# Building a Minibinder against a GGDEF Domain

The target was a GGDEF domain-containing protein from [Clostridium] hylemonae; the sequence below may be one domain of it. GGDEF domains are best known for making the bacterial signal cyclic di-GMP. The binder was an 88-residue, three-helix minibinder. The structures and binding outcomes described here all came from a structure prediction model; none was measured.

Target sequence: MEKDRITKTPELRRGECEDDAYVCSDMEIISRELAEEGEIKGAYLQDYMSFRQIYRFVARGLERSKDSAYILLLTLDDQENGSPVLPEDKEELMELLYQVIKSELRSGDAFTQYSSSQYLLMVLSTSGENAVKIGERIRQGFNKVVSYQFELKLNIDSYPMHKVNH

Starting binder sequence: SEEIYRELDAFEREVEEAERLARDPRSSRREVERALEKARRRKRRLRRLMGRVALEEEPSEEAERVKKAVRKRFQSLRARYYAVLDSL

The predicted pose of the binder on its target:
């Protein structure tokens, strides 16, 4: 967005600091570059490309550990009491669902918008039973958030993570 | 709840304005589109407000009756909004 360019702090180079009294080390610069800007606000929304890379990284770790993780596929129903959910409504409802997902996932979890009606969630260090419970909390939260507007179904599928053959 | 009714009233006025412009043969397509965009922004705001109220309110039979009434009115206004949009 055009306004992001206006508000961004210039990136510092090695040997340059905002305080003229001293010189920053490479690690100070690197640490600043790696840091998230602003307050950490729950689960990290990713574009699908980044989500795929995170999936592959996590799945490799699961192969070597006894830990488990799950993918949740959330799909908005395309019908409301027999009437189609129009694209504009779907966009608006996906915005509401975004807020519910953010409120239910931990900061270490990730999610992405997979399509106009779907989110993929990656829930880490969890059992299949707990993954189902997380999905049900999201369904209940979404049903509550849209209760003044619609009686719409949110479909949730759960899949265990594992390394995928190349 | 009272805030929801204020926003519903505003949405209704904006839909009525779009309907009026769409029926007037002297109105341009762009004028109708501007009125629809105003109504769309109101609809989006109203959805968010209804969600916040639903999360904050305590469950009760009265709350459920209000929800059903609001839902019915909102769906009616939504249908009118789309009817104007379809007429373009």
């Amino acid at each position: 967005m055009e306004k992001d360019r206006i508000t961004k702090t210039p990136e510092l180079r090695r040997g340059e600091c905002e305080d003229d009294a001293y010189v920053c080390s490479d690690m100070e610069i690197i640490s600043r570059e790696l840091a998230e800007e602003g307050e950490i606000k729950g689960a990290y929304l990713q574009d699908y490309m980044s989500f795929r890379q995170i999936y592959r990284f996590v799945a490799r770790g699961l192969e070597r550990s006894k830990d488990s993780a799950y993918i949740l596929l959330l799909t908005l129903d395309d019908q409301e009491n027999g009437s189609p959910v129009l694209p504009e409504d779907k966009e608006e409802l996906m915005e509401l669902l975004y807020q519910v997902i953010k409120s239910e996932l931990r900061s270490g979890d990730a999610f992405t918008q997979y399509s106009s009606s779907q989110y993929l969630l990656m829930v880490l260090s969890t059992s299949g039973e707990n993954a189902v419970k997380i999905g049900e909390r999201i369904r209940q939260g979404f049903n509550k958030v849209v209760s003044y507007q619609f009686e719409l179904k949110l479909n949730i599928d759960s899949y265990p993570m594992h390394k995928v053959n190349h | 709840s009272e805030e929801i009714y204020r926003e519903l009233d505003a949405f209704e006025r904006e839909v009525e304005e779009a309907e009026r412009l769409a029926r007037d043969p002297r109105s341009s397509r762009r004028e109708v589109e501007r009125a629809l965009e105003k109504a769309r922004r109101r609809k989006r705001r109203l959805r968010r407000l209804m969600g916040r109220v639903a999360l904050e309110e305590e469950p009760s039979e009265e709350a459920e009756r209000v929800k059903k009434a609001v839902r019915k009115r909102f769906q009616s206004l939504r249908a009118r909004y789309y009817a104007v949009l379809d007429s373009l």

The site on the target had two parts. One was a strongly acidic helix carrying Glu88, Asp89, Glu91, Glu92 and Glu95, with Leu96 at its edge. The other ran from Lys144 to Ser147 at a helix end into a loop of Tyr148, Gln149, Phe150 and Glu151. Binder helix 2 lay along the acidic helix with a row of basic residues, while helices 1 and 3 helped it surround target Tyr148.

Each mutant below was built on the template, meaning the best design so far, and compared with it.

## Arg44 to Tyr, Arg47 to Leu, Arg71 to Tyr

The binder was altered by Arg44 to Tyr, Arg47 to Leu and Arg71 to Tyr. Its predicted grip on the target was thereby greatly loosened, and the template stayed as it was. Arg44 had made salt bridges with target Glu91 and Glu95, Arg47 with Asp89 and Glu92, and Arg71 with Glu151. The mutant had no reliable pose, so its new contacts are unknown. Losing three positive charges at once on an acidic surface was probably too costly, though no single mutation can be blamed.

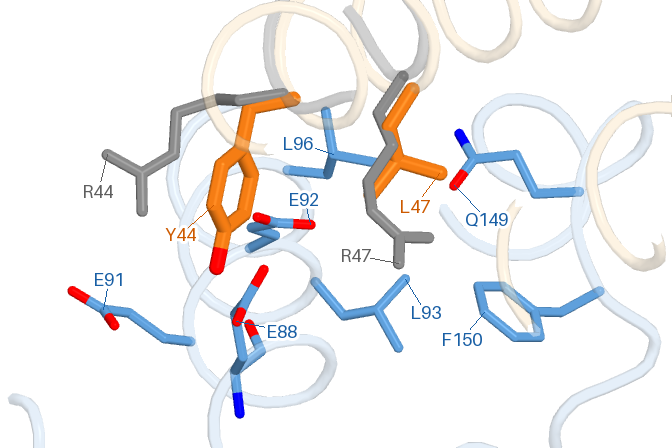
Arg47 to Leu and Arg44 to Tyr laid onto the earlier pose, old side chains gray and new ones orange, near target residues Glu91, Glu92 and Gln149 in blue. Here and below, any dashes link polar atoms that lie close in one sampled model; the text follows the consensus of the predictions, so the two can differ.

## Arg44 to Lys, Ala54 to Glu, Phe74 to His

In our computational screen, the combination of Arg44 to Lys, Ala54 to Glu and Phe74 to His was predicted to weaken binding severely. The template was kept. Ala54, on helix 2, had packed against target Lys144 and Tyr148, and Phe74, on helix 3, against Gln149. Again the model gave no trustworthy pose. Lys44 preserved the positive charge, so a likelier problem was fitting a longer, charged Glu54 where a small Ala had sat, but the mutations were not separated.

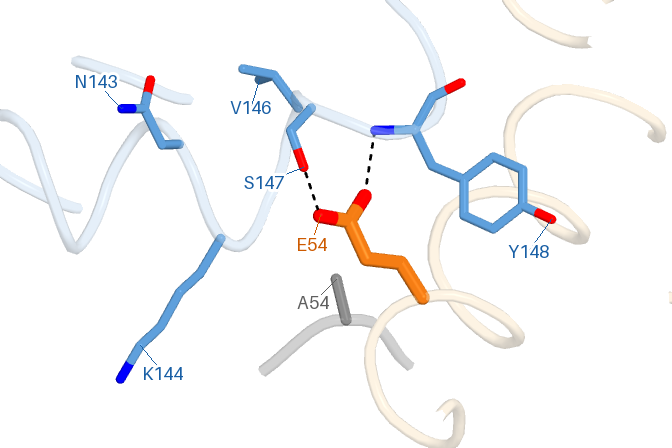
Ala54 to Glu beside target residues Lys144, Ser147 and Tyr148.

## Gly51 to Ala, Arg71 to Lys

Status of Gly51 to Ala with Arg71 to Lys: predicted affinity improved over the template. This mutant became the new template. Gly51 had only grazed target Val145, whereas Ala51 packed against both Leu96 and Val145. Lys71 gave up the side-chain hydrogen bond to the backbone of Ser147 but kept its salt bridge with Glu151 and its backbone pairing with Tyr148. The small apolar surface added by Ala51 may have helped, while Lys71 retained the useful charge.

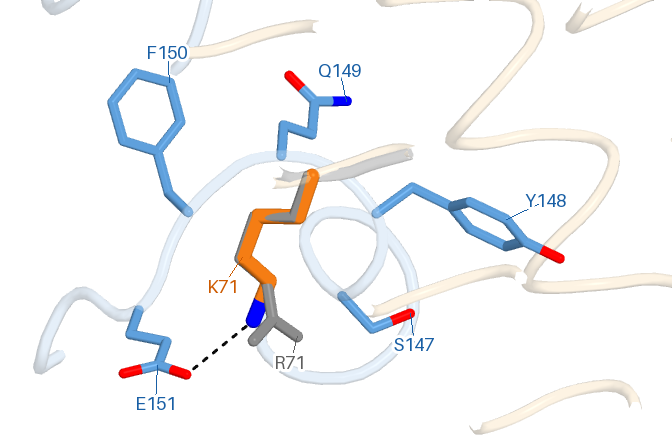
Arg71 to Lys near target residues Tyr148, Gln149 and Glu151.

## Ala54 to Lys, Ala63 to Met

According to the prediction, the mutant with Ala54 to Lys and Ala63 to Met bound the target far worse than the template, which was therefore retained. Ala54 had packed on target Tyr148; Ala63, on helix 3, had lain at the fringe of the same residue. No dependable pose emerged, so the replacement contacts cannot be described. A long, charged Lys54 probably fitted poorly in the space of a small Ala, although Met63 may also have contributed.

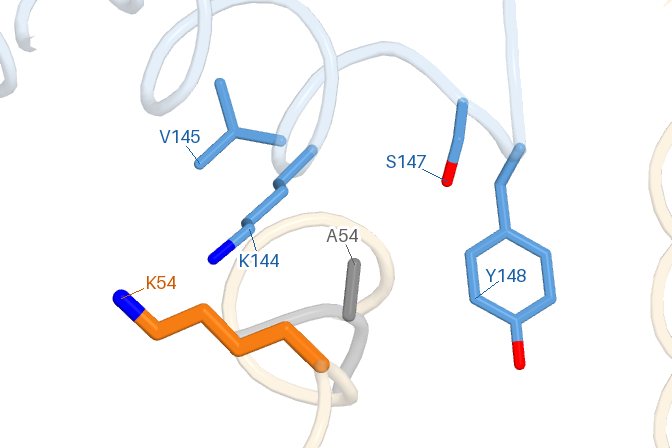
Ala54 to Lys beside target residues Lys144, Val145 and Tyr148.

## Arg40 to Lys, Leu55 to Glu, Ala63 to Tyr

Scoring Arg40 to Lys, Leu55 to Glu and Ala63 to Tyr together suggested much poorer predicted binding to the target. The template did not change. Lys40 still packed on target Glu88 but lost the salt bridge Arg40 had made there. Leu55 had packed on Val145; Glu55 kept only a hydrogen bond from its own backbone to Lys144. Tyr63 gained packing on Tyr148, yet nearby Glu57 lost its contacts with that residue. Replacing apolar Leu55 with an acid was a plausible part of the damage.

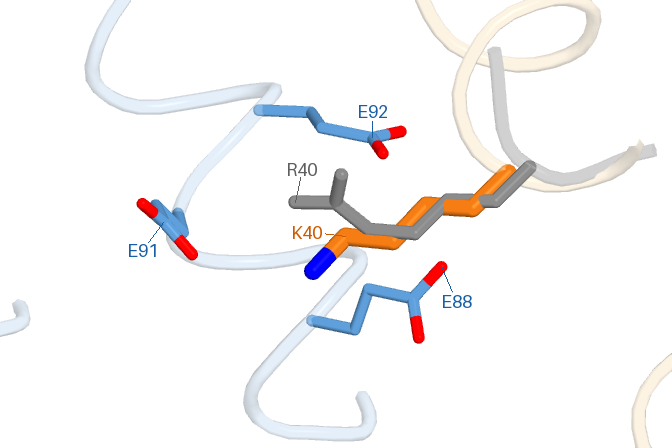
Arg40 to Lys facing target residues Glu88, Glu91 and Glu92.

## Glu31 to Asp, Glu37 to Arg, Arg47 to Val

The binder was altered by Glu31 to Asp, Glu37 to Arg and Arg47 to Val. Its predicted grip on the target was thereby tightened, and this mutant became the template. Positions 31 and 37, both on helix 2, had no steady target contact before or after. Arg47 had bridged target Asp89 and Glu92 and hydrogen-bonded to Gln149, while Val47 merely skimmed Glu92, Leu96 and Gln149. Arg40 gained a salt bridge with Glu91. The listed contacts do not explain the gain, and Val47 cannot be credited alone.

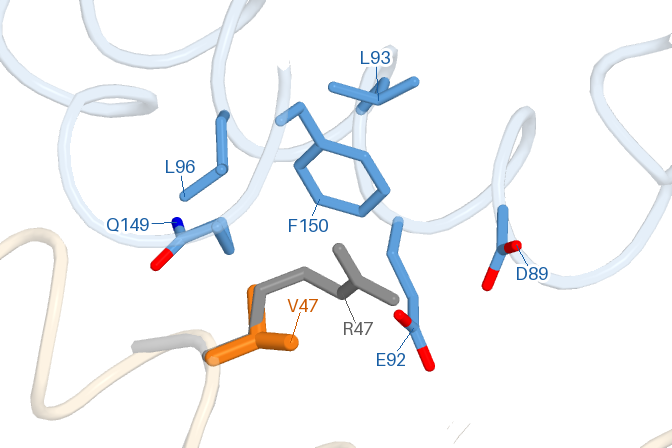
Arg47 to Val among target residues Glu92, Leu96, Gln149 and Phe150.

## Glu57 to His, Phe74 to Tyr

In our computational screen, Glu57 to His plus Phe74 to Tyr was predicted to leave binding about unchanged. The mutant was not carried forward. Loop residue Glu57 had packed on and hydrogen-bonded to target Tyr148; His57 only skirted Tyr148 and Lys144. Tyr74 still packed on Gln149, and Val47 now packed on Glu92. Keeping an aromatic ring at 74 may have preserved that contact, while the loss at 57 seemed tolerable in this combination.

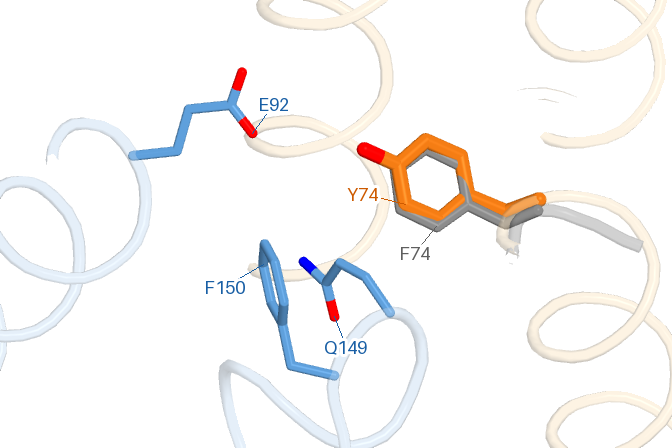
Phe74 to Tyr near target residues Glu92, Gln149 and Phe150.

## Ala54 to Val, Lys67 to Leu

Status of Ala54 to Val with Lys67 to Leu: predicted affinity fell far below that of the template, which was kept. Val54 actually touched more of the target, packing on Lys144, Val145 and Tyr148. Leu67, on helix 3, kept Tyr148 but lost Ser147. Elsewhere, Ile4 no longer packed on Tyr148, and Arg40 and Lys43 lost salt bridges with Glu91 and Glu92. The extra bulk at 54 may have cost more in neighboring contacts than it gained locally.

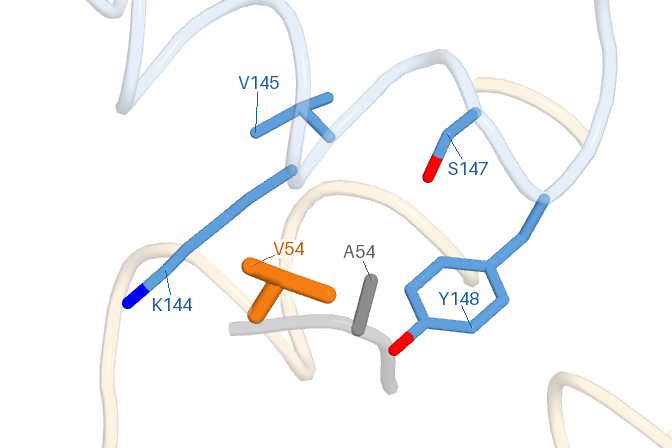
Ala54 to Val beside target residues Lys144, Val145 and Tyr148.

## Arg40 to Tyr, Arg78 to Tyr, Tyr82 to His

According to the prediction, the mutant with Arg40 to Tyr, Arg78 to Tyr and Tyr82 to His bound the target far worse than the template, so it was set aside. Arg40 had bridged target Glu88 and Glu91, but Tyr40 only brushed Glu88. Tyr78 replaced salt bridges to Glu80 and Asp89 with a hydrogen bond to Asp89, and lost Phe150. His82 kept Leu86 but lost Asp89. Removing two positive charges from an acidic surface probably hurt.

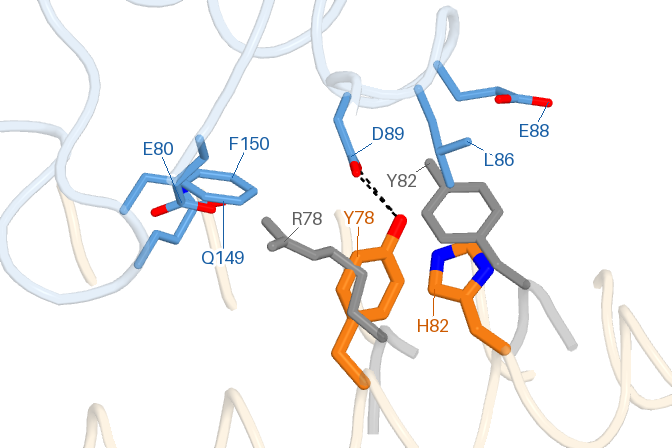
Arg78 to Tyr and Tyr82 to His near target residues Glu80, Leu86 and Asp89.

## Val47 to Asn, Lys67 to Tyr, Arg78 to Lys

Scoring Val47 to Asn, Lys67 to Tyr and Arg78 to Lys suggested much poorer predicted binding to the target. The template remained in place. Asn47 hydrogen-bonded to target Glu92 and packed on Leu96, but Tyr67 only grazed Lys144, and Lys78 exchanged its acidic partners for a hydrogen bond to Ser147. Ile4 and Met50 both lost Tyr148. Because the whole binder shifted, these changes do not reveal which mutation caused the drop.

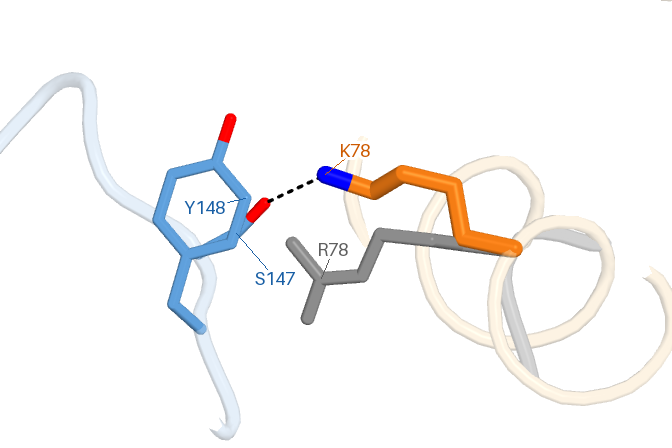
Arg78 to Lys, with the old binder laid onto the new pose, near target residues Ser147 and Tyr148.

## Lys67 to His, Phe74 to Gln

The binder was altered by Lys67 to His and Phe74 to Gln. Its predicted grip on the target was thereby greatly loosened, and the template stood. His67 kept its packing on target Tyr148 but lost Ser147. Gln74 still packed on Gln149 and even added a hydrogen bond. Away from the mutations, Ile4 and Val70 stopped packing on Tyr148. That lost apolar contact is a likely factor, though the local changes alone looked mild.

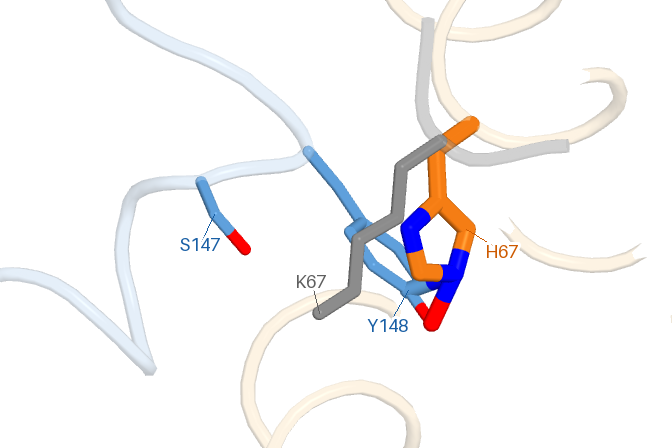
Lys67 to His beside target residues Ser147 and Tyr148.

## Ile4 to Phe, Arg44 to Tyr, Tyr82 to Asn

In our computational screen, Ile4 to Phe, Arg44 to Tyr and Tyr82 to Asn together were predicted to leave binding about unchanged. The template was not replaced. Phe4 packed on target Tyr148 as Ile4 had. Tyr44 hydrogen-bonded to Glu88 and Asp89 and packed on Glu88 and Glu92, whereas Asn82 lost its contacts with Asp89. Arg40 and Lys43 each lost a salt bridge. The polar contacts gained by Tyr44 may have balanced these losses.

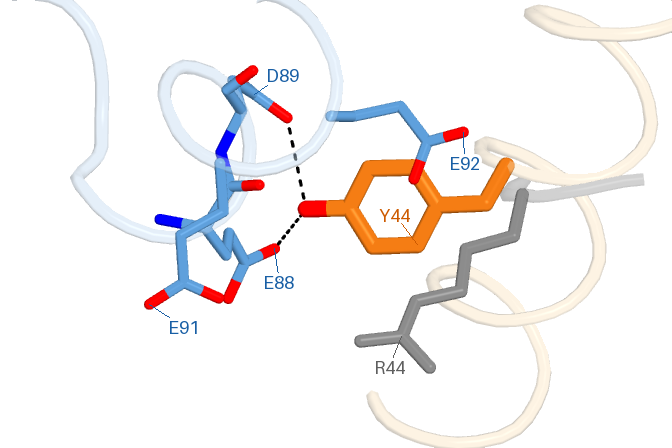
Arg44 to Tyr near target residues Glu88, Asp89 and Glu92.

## Ala51 to Leu, Ala54 to Glu

Status of Ala51 to Leu with Ala54 to Glu: predicted affinity dropped far below that of the template, which was left unchanged. Ala51 had packed on target Val145 and Ala54 on Tyr148. The model offered no believable pose for the mutant, so the new contacts remain unknown. Two larger side chains probably crowded a stretch of helix 2 where small ones had fitted, but their separate effects were not tested.

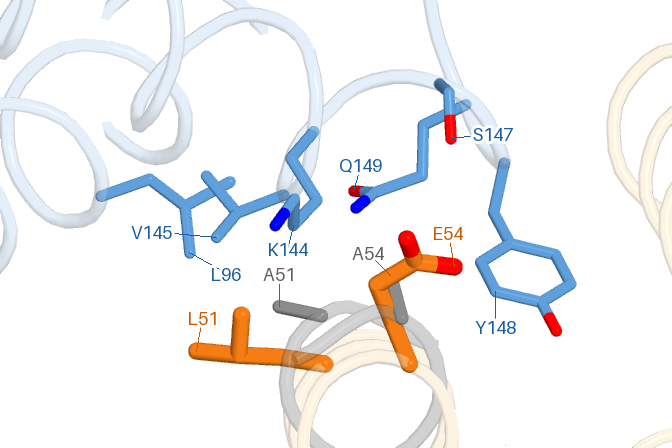
Ala54 to Glu and Ala51 to Leu near target residues Leu96, Val145 and Tyr148.

## Glu57 to Asp, Lys67 to Phe, Arg78 to Lys

According to the prediction, the mutant with Glu57 to Asp, Lys67 to Phe and Arg78 to Lys bound the target worse than the template, and it was dropped. Asp57 lost target Tyr148 and only grazed Lys144. Phe67 kept its packing on Ser147 and Tyr148. Lys78 held its salt bridge with Asp89 but lost the one with Glu80 and its packing on Phe150. Those losses at 78 may have contributed.

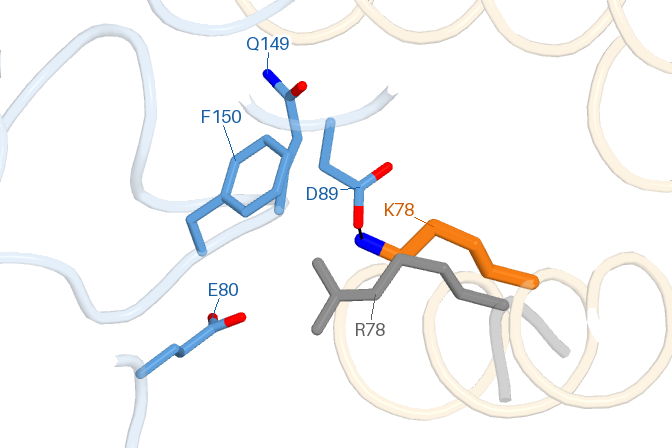
Arg78 to Lys near target residues Glu80, Asp89 and Phe150.

## Phe11 to Trp, Met50 to Gly, Lys72 to Ala

Scoring Phe11 to Trp, Met50 to Gly and Lys72 to Ala suggested better predicted binding to the target, and the mutant became the template. Positions 11 and 72 had no steady target contact in either version. Met50 had packed on target Tyr148 and Gln149, which Gly50 only grazed. Meanwhile Val47 packed on Glu92 and Phe150, and Ala54 on Lys144. Removing the bulky Met50 side chain may have let its neighbors sit closer, but the contacts do not settle which mutation mattered.

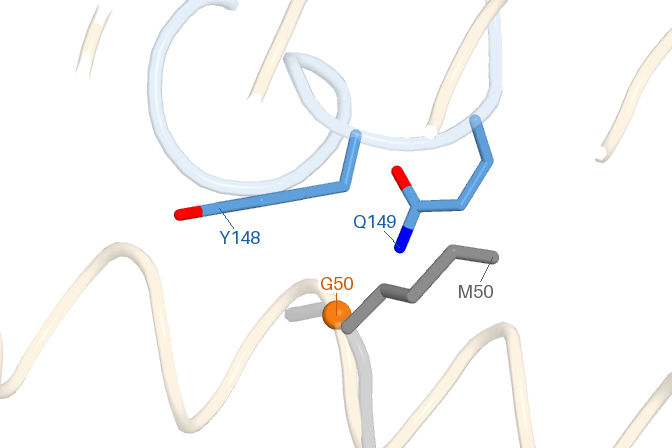
Met50 to Gly near target residues Tyr148 and Gln149.

## The final design

This last mutant was the best overall, predicted to bind far better than the starting design, with a confidently modelled interface. It carried eight mutations: Phe11 to Trp, Glu31 to Asp, Glu37 to Arg, Arg47 to Val, Met50 to Gly, Gly51 to Ala, Arg71 to Lys and Lys72 to Ala.

Final binder sequence: SEEIYRELDAWEREVEEAERLARDPRSSRRDVERALRKARRRKRRLVRLGARVALEEEPSEEAERVKKAVKARFQSLRARYYAVLDSL

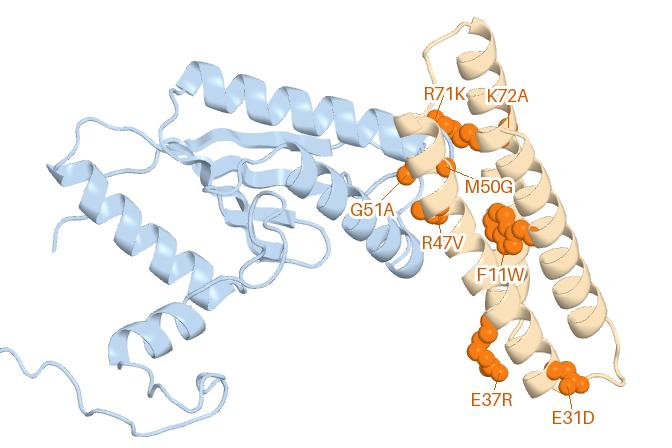
The whole final complex, target pale blue and binder pale orange, with the side chains that differ from the start as orange spheres.

## What this target wants from a binder

The predictions favor basic side chains facing the target's acidic helix. Arg40, Lys43 and Arg78 carried much of that role, and every mutant that changed Arg40 or Arg78 did worse, even with Lys, though always alongside other mutations. Position 44 was more forgiving: Tyr was tolerated in one combination. Nor was charge needed everywhere, since Val47 arrived in an improved mutant.

Near Lys144, Val145 and Tyr148, they favor small residues at 51 and 54. Ala51 came with a gain and Leu51 with a large loss, while Glu, Lys and Val at 54 all appeared in much weaker mutants. Leu55 is best left apolar, on the evidence of one mixed trial. Gly50 was compatible with the best result.

Around the Tyr148 loop, an apolar residue at 4, Lys67 and an aromatic Phe or Tyr at 74 look like sound choices. All four replacements of Lys67 coincided with losses, none tested alone. Lys71 kept a salt bridge with Glu151 in the final model. The main things to avoid are stripping several positive charges at once and crowding the small positions of helix 2.